Target, a signal transduction histidine kinase dimerisation/phosphoacceptor domain-containing protein from a candidate division KSB1 bacterium: MPSSNDPRAVLAKLAHDLRNPVNTAQLNLEAAEMLAAKSKDANAQRLAKHLRIAASEMQKLKELVIKATEQL

Starting nanobody: QVQLQESGGGLVQAGGSLRLSCAASGSISGINVMGWYRQAPGKEREFVAGISRRGNTDYADSVKGRFTISRDNAKNTVYLQMNSLKPEDTAVYYCAVADLNSVGRFSFGQGGYNYWGQGTQVTVSS

Predicted complex (target, then binder):
Amino acid sequence: MPSSNDPRAVLAKLAHDLRNPVNTAQLNLEAAEMLAAKSKDANAQRLAKHLRIAASEMQKLKELVIKATEQL
Amino acid sequence: QVQLQESGGGLVQAGGSLRLSCAASGSISGINVMGWYRQAPGKEREFVAGISRRGNTDYADSVKGRFTISRDNAKNTVYLQMNSLKPEDTAVYYCAVADLNSVGRFSFGQGGYNYWGQGTQVTVSS
């Protein structure tokens, strides 16, 4: 079990602990996008676009966390 | 309103491979997350793998690197490629989906699944 004071162990635990909330945020943004996309109304279409952008940024965050732990 | 049909289970020797399929039908336009759970005799049902509409995935630690989930949105079908099978993988495997009618938050391993298949048996012999 890695030491709680080791910077590598702290980063690995943080990356592990972030996995579930990041995945959950992504899934719920996808659901919100699906709901917004059901309407042809211009405001709903703009909302769907913003939700897709938010989901894309969350995916980038997930990838950054993974890449950081790979450099340890 | 969503019907799920699993297939591809069977008997395989340790080290072997199987591919499970689960086809969704009925009111399928709202399906967000598809996934696989398994239950071995005397054990609780456990999460195996999940995949979102956009292809985001998660896996149980015990299967990472050996199992791959994929999905064909045009066919509303999810697949589980199981490689390097071990006797510990022996279980009934259940397909599950979460659609937009779920009132809970969506999570790969913790909730939101509101339709379940009947299960397919996977048996890995030593």
């Amino acid at each position: 079990m890695p030491s709680s004071n080791d910077p590598r162990a702290v980063l690995a635990k943080l990356a592990h602990d972030l996995r579930n909330p990041v995945n959950t945020a992504q899934l719920n943004l996808e659901a919100a996008e699906m709901l917004a996309a059901k309407s042809k109304d211009a405001n709903a279409q703009r909302l769907a676009k913003h939700l897709r952008i938010a989901a894309s940024e969350m995916q980038k965050l997930k990838e950054l966390v993974i890449k950081a732990t790979e450099q340890l | 309103q969503v019907q799920l049909q699993e297939s591809g289970g069977g008997l395989v020797q340790a080290g072997g491979s199987l591919r499970l399929s689960c086809a969704a039908s009925g009111s399928i336009s709202g399906i967000n997350v598809m996934g696989w759970y398994r239950q071995a005799p005397g054990k609780e049902r456990e999460f195996v793998a999940g995949i979102s509409r956009r292809g985001n995935t998660d896996y149980a630690d015990s299967v990472k690197g050996r199992f791959t989930i994929s999905r064909d949105n045009a066919k509303n079908t999810v697949y589980l490629q199981m490689n390097s099978l071990k006797p510990e993988d022996t279980a009934v495997y259940y397909c599950a989906v979460a659609d937009l009618n779920s009132v809970g938050r969506f999570s790969f391993g913790q909730g939101g699944y509101n339709y379940w298949g009947q299960g397919t048996q996977v048996t890995v012999s030593s």

The site lay on the target's helices, where nonpolar Leu27, Ala31, Met34 and Leu35 sat among charged residues such as Arg19, Glu30 and Glu33. All structures and effects on binding described here were computed, not measured. Each design was made from, and compared with, the best one so far, called the template. Numbering runs sequentially along each chain and follows no antibody scheme.

## Design 1: D58Y

Asp58, in the nanobody's CDR2, formed a salt bridge with target Arg19. Substituting tyrosine was predicted to diminish binding, and the starting sequence remained the template. No reliable pose emerged, but a neutral ring could not have replaced the carboxylate's attraction to arginine.

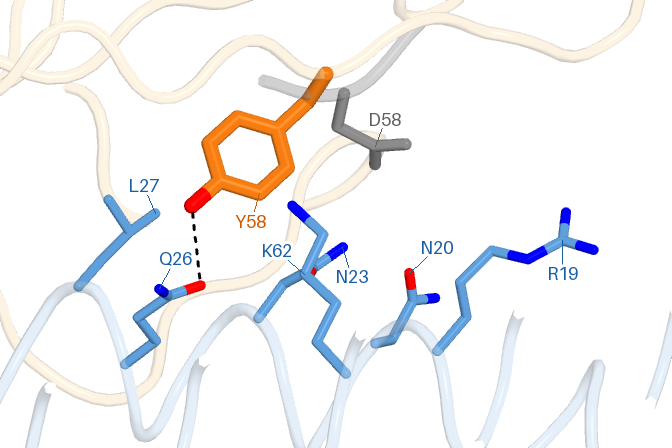
D58Y near target Arg19, Asn20 and Asn23, with the old side chain gray, the new one orange and target residues blue. These views use one predicted model apiece and draw its polar contacts as dashes; the description keeps to bonds found in a majority of the models.

## Design 2: F108Q

Phe108 in CDR3 rested against target Asn23 and Leu27. Glutamine here was expected to reduce affinity and was not retained. The complex could not be modelled with confidence; a flexible amide was probably a poor substitute for a broad nonpolar ring.

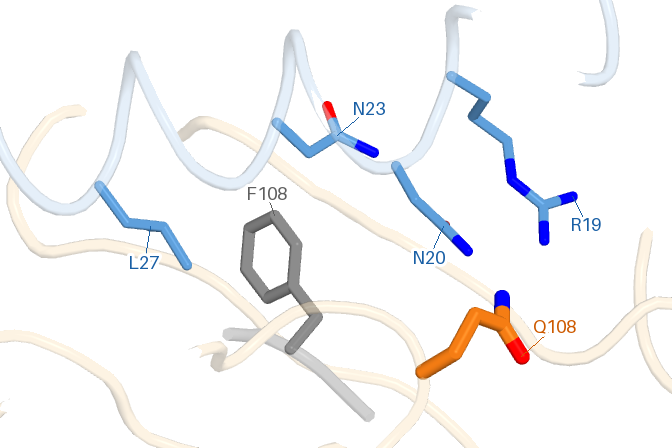
F108Q laid onto the template's pose, beside target Asn23 and Leu27.

## Design 3: D58K

This substitution reversed the charge of nanobody Asp58, the partner of target Arg19. Predicted binding diminished, so aspartate stayed. The pose was again uncertain. Lysine might have repelled the arginine, but since tyrosine also did worse, loss of the negative charge was the simplest shared explanation.

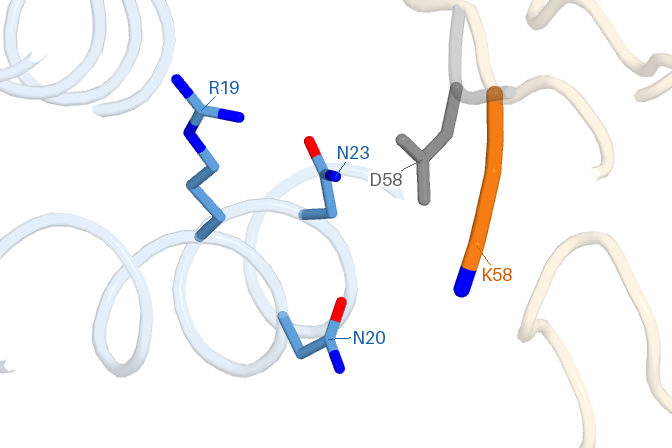
D58K with target Arg19, Asn20 and Asn23.

## Design 4: N56D and F106D

Asn56 in CDR2 hydrogen-bonded to target Glu30. Phe106 in CDR3 lay against target Leu27, Asn28 and Ala31, and its backbone bonded to Asn28. Changing both to aspartate was expected to reduce affinity greatly, and neither was kept.

No dependable pose was found. One new carboxylate may have repelled Glu30 and the other may have faced nonpolar surface, but their effects could not be separated.

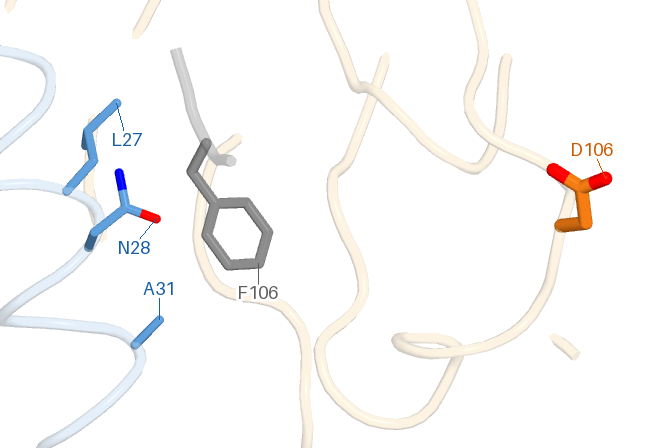
F106D laid onto the template's pose, near target Leu27, Asn28 and Ala31.

## Design 5: R53Y

Arg53 in CDR2 leaned on target Met34. Tyrosine in its place was predicted to boost binding, and this design became the template.

Tyr53 kept the contact, and an aromatic ring plausibly suited methionine better than a charged chain did. Elsewhere, the backbones of nanobody Thr57 and Tyr59 gained hydrogen bonds to target Lys62 and Arg19, respectively. Nanobody Asn32 lost Met34 and Phe106 lost Asn28, so the effect was not purely local.

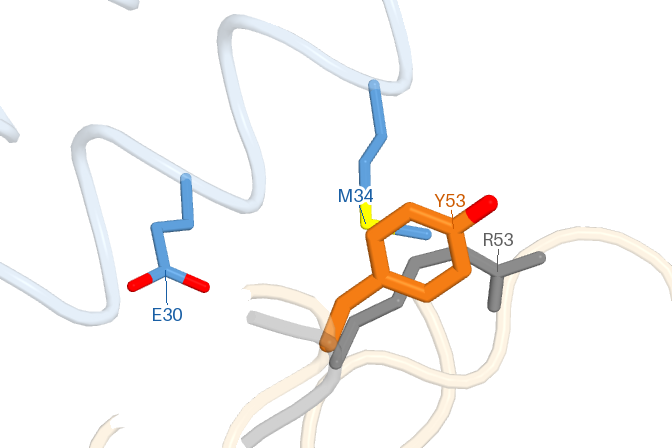
R53Y beside target Glu30 and Met34.

## Design 6: N32P and N114G

In the template, Asn32 of CDR1 hydrogen-bonded to the backbone of target Leu27 and touched Ala31, while Asn114 of CDR3 had no steady target contact. Together, proline at 32 and glycine at 114 were expected to enhance affinity, and both were carried forward.

Pro32 gave up the hydrogen bond but stayed against Ala31, and Gly114 likewise made no lasting contact. Nanobody Phe106 regained its backbone bond to target Asn28 and its packing on Asn28 and Ala31. Proline may have stiffened CDR1, or glycine may have let CDR3 settle; neither could be credited alone.

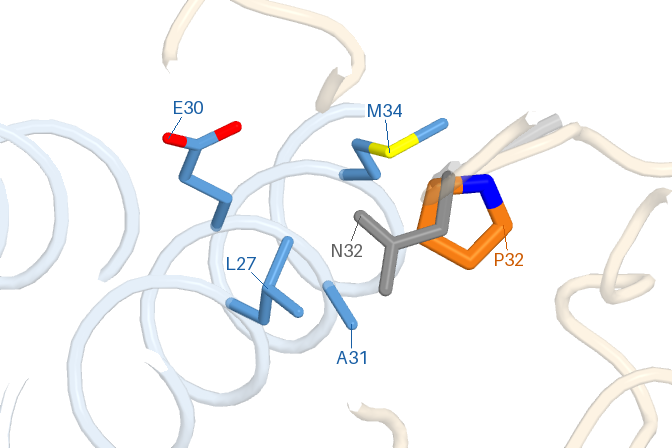
N32P among target Leu27, Glu30, Ala31 and Met34.

## Design 7: N56S

Nanobody Asn56 now touched target Gln26 as well as bonding to Glu30. A predicted boost in binding followed its replacement by serine, which joined the template.

Ser56 hydrogen-bonded to target Gln26, Gln59 and Lys62, while the backbone of nanobody Tyr53 gained a bond to Glu30. A small hydroxyl, able both to donate and to accept hydrogen bonds, apparently fitted this polar cluster better than the longer amide.

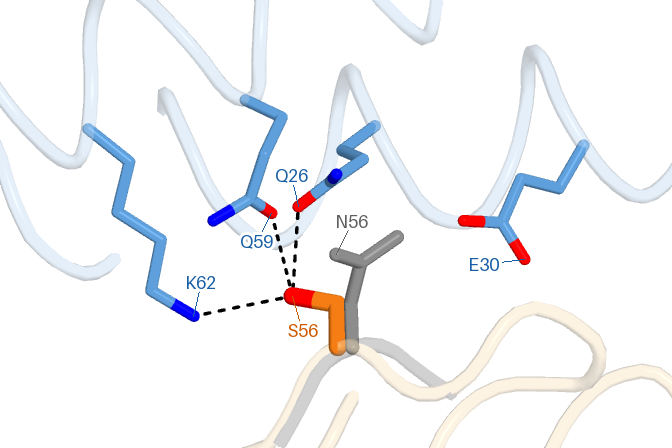
N56S with target Gln26, Glu30, Gln59 and Lys62.

## Design 8: T57G and L100N

Thr57 in CDR2 bonded through its backbone to target Lys62, and Leu100 in CDR3 nestled against target Ala31, Met34, Leu35 and Lys38. With glycine and asparagine in these places, expected affinity was reduced, and the template stood.

Gly57 preserved the backbone bond, whereas Asn100 touched only Leu35. Lost nonpolar packing was a likely cause, although glycine could also have loosened CDR2.

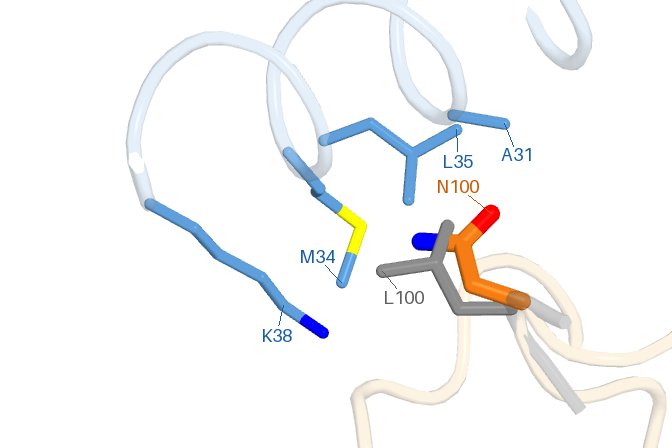
L100N facing target Ala31, Met34, Leu35 and Lys38.

## Design 9: F108L

Nanobody Phe108, still against target Asn23 and Leu27, became leucine. This was predicted to diminish binding sharply and was discarded.

Leu108 reached Leu27 but not Asn23, and target Arg19 lost both its bond to the nanobody's Tyr59 backbone and its salt bridge with framework Asp61. Nonpolar character alone seemed insufficient: the ring's size and shape may have helped seat neighbouring parts of the interface.

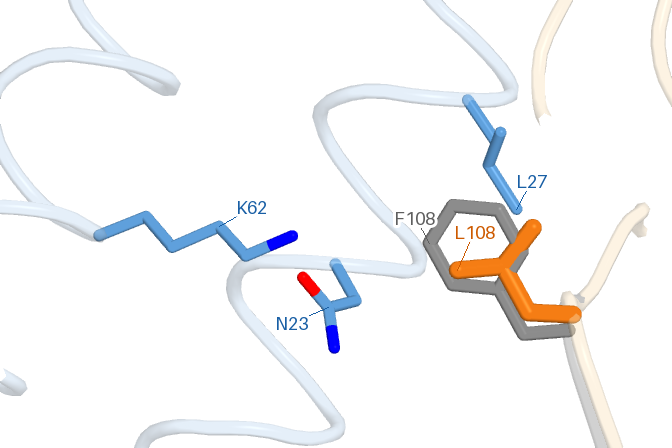
F108L with target Asn23, Leu27 and Lys62.

## Design 10: F106R

Nanobody Phe106 covered target Asn28 and Ala31 and bonded to Asn28 through its backbone. Arginine was expected to reduce affinity, so phenylalanine remained.

Arg106 only grazed target Thr24 and Leu27. Along the loop, Ser107 gained hydrogen bonds to target Asn20 and Thr24, while Arg105 lost its packing on Thr24. The new polar contacts apparently did not make up for the ring's fit.

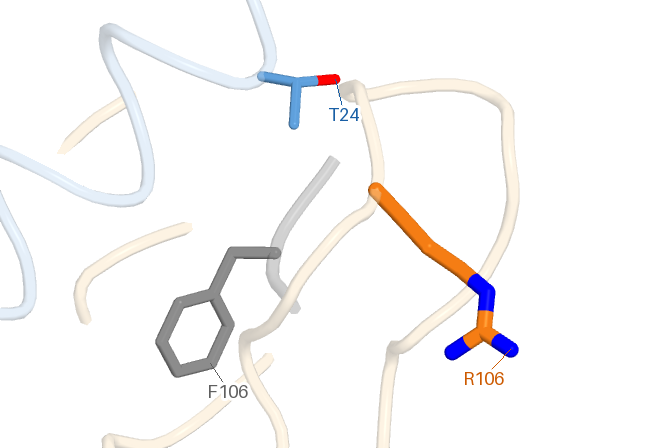
F106R near target Thr24, with the template laid onto the new pose.

## Design 11: Y59L

Tyr59 in CDR2 bonded to target Arg19 through its backbone. Leucine left predicted binding essentially unchanged and was not adopted. The bond persisted, as might be expected of a main-chain contact, and nanobody Arg105 gained a hydrogen bond to target Thr24 without evident benefit.

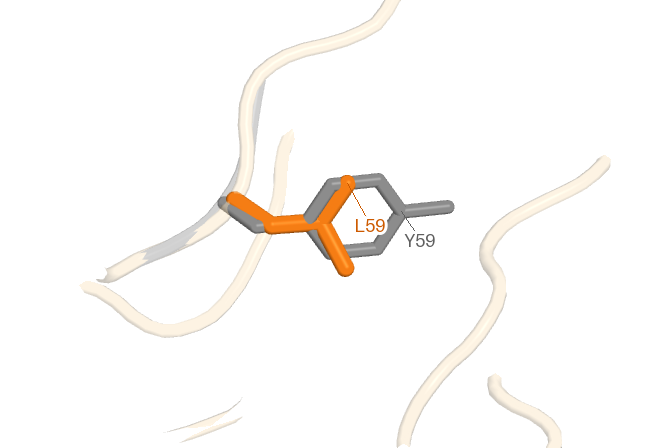
Y59L, with no target residue close enough to be drawn.

## Design 12: I31D and L100Y

Ile31 in CDR1 merely brushed target Met34, while nanobody Leu100 sat against target Ala31, Met34, Leu35 and Lys38. Aspartate at 31 with tyrosine at 100 was expected to reduce affinity substantially, and the pair was dropped.

Asp31 remained marginal, and Tyr100 lost Ala31. Backbone bonds also disappeared, from nanobody Ser29 to target Lys38 and from nanobody Tyr53 and Arg54 to target Glu30. The loops may have been displaced, though this design alone could not show by which substitution.

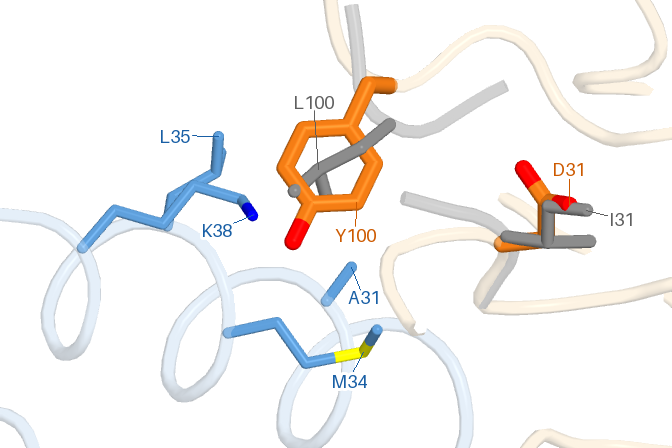
L100Y and I31D near target Ala31, Met34, Leu35 and Lys38.

## Design 13: Y59N

Asparagine replaced nanobody Tyr59, whose main chain bonded to target Arg19. No appreciable change in affinity was predicted, and the template kept tyrosine. Asn59 made the same bond. With aromatic, aliphatic and polar residues faring alike, the side chain appeared to matter little.

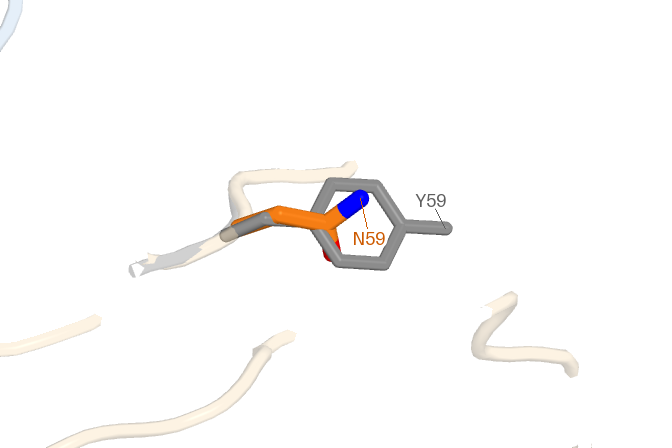
Y59N, with no target residue near enough to be shown.

## Design 14: F108G

Glycine removed the ring that nanobody Phe108 laid against target Asn23 and Leu27. Binding was predicted to diminish greatly, and the substitution was rejected.

Gly108 made only a backbone bond to target Asn20. Nanobody Phe106 left target Asn28 and Ala31 for Thr24 and Leu27, suggesting that CDR3 had slid toward the vacated surface. Together with the glutamine and leucine results, this pointed to Phe108 as an anchor for the loop.

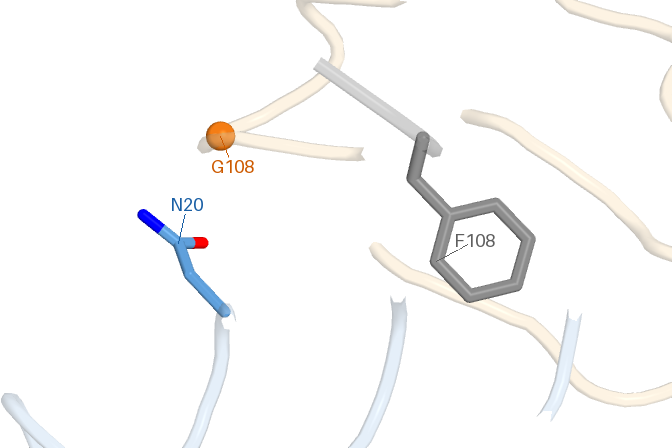
F108G near target Asn20, with the template laid onto the new pose.

## Design 15: L100Y

Here tyrosine alone replaced nanobody Leu100, the residue against target Ala31, Met34, Leu35 and Lys38. Expected affinity was markedly reduced, and leucine was retained.

Tyr100 touched Ala31 and Leu35 and bonded to the Ala31 backbone, but lost Met34 and Lys38. The backbone of nanobody Tyr53 also lost its bond to target Glu30. Tyrosine was thus enough for a large predicted loss without I31D, probably because its long, flat ring fitted this patch less well than compact, branched leucine.

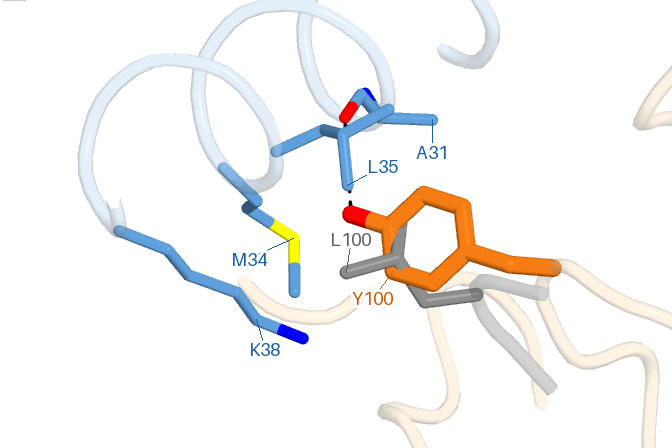
L100Y against target Ala31, Met34, Leu35 and Lys38.

## Design 16: S29A

Ser29 in CDR1 made a backbone hydrogen bond to target Lys38. With alanine, predicted binding stayed about the same, and the template was unchanged. Ala29 kept the bond, so the hydroxyl seemed dispensable.

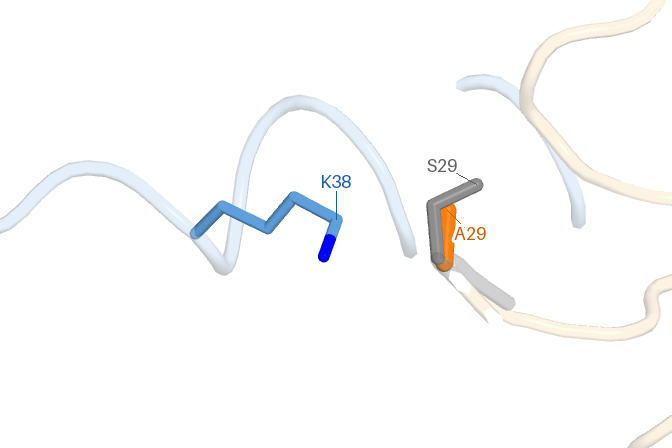
S29A beside target Lys38.

## The resulting nanobody

Design 7 was the best overall, carrying N32P, R53Y, N56S and N114G. It was predicted to bind far better than the starting nanobody, with moderate confidence in the modelled interface.

Final sequence: QVQLQESGGGLVQAGGSLRLSCAASGSISGIPVMGWYRQAPGKEREFVAGISYRGSTDYADSVKGRFTISRDNAKNTVYLQMNSLKPEDTAVYYCAVADLNSVGRFSFGQGGYGYWGQGTQVTVSS

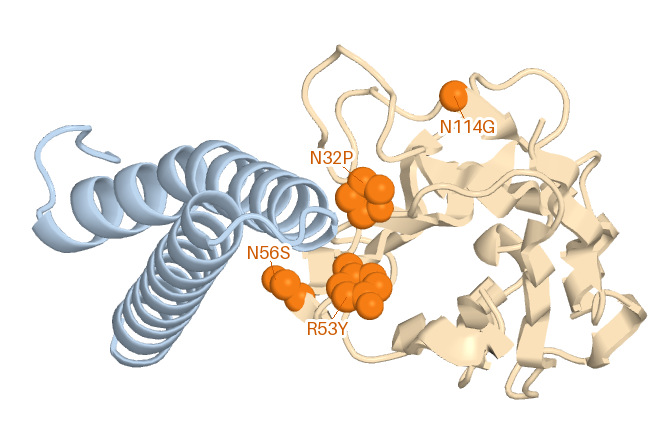
The final complex, with the target pale blue, the nanobody pale orange and the side chains that differ from the start as orange spheres.

## What the target wanted

The predictions favored closely fitted nonpolar side chains in the nanobody's CDR3: Leu100 against target Ala31, Met34 and Leu35, Phe106 over Asn28 and Ala31, and Phe108 over Asn23 and Leu27. In CDR2 they favored aromatic Tyr53 on target Met34, small polar Ser56 among Gln26, Gln59 and Lys62, and acidic Asp58 opposite Arg19. Nanobody Pro32 and Gly114 were supported only as a pair.

Nanobody Ser52 bonded to target Glu30, and Arg54 and Asp61 formed salt bridges with target Glu33 and Arg19, respectively, but none was varied. Nanobody positions 29 and 59 bonded through the backbone and tolerated the substitutions tried. The predictions argued against removing the negative charge at 58, putting tyrosine at 100, introducing charge at 106, or giving up the ring at 108, even for leucine.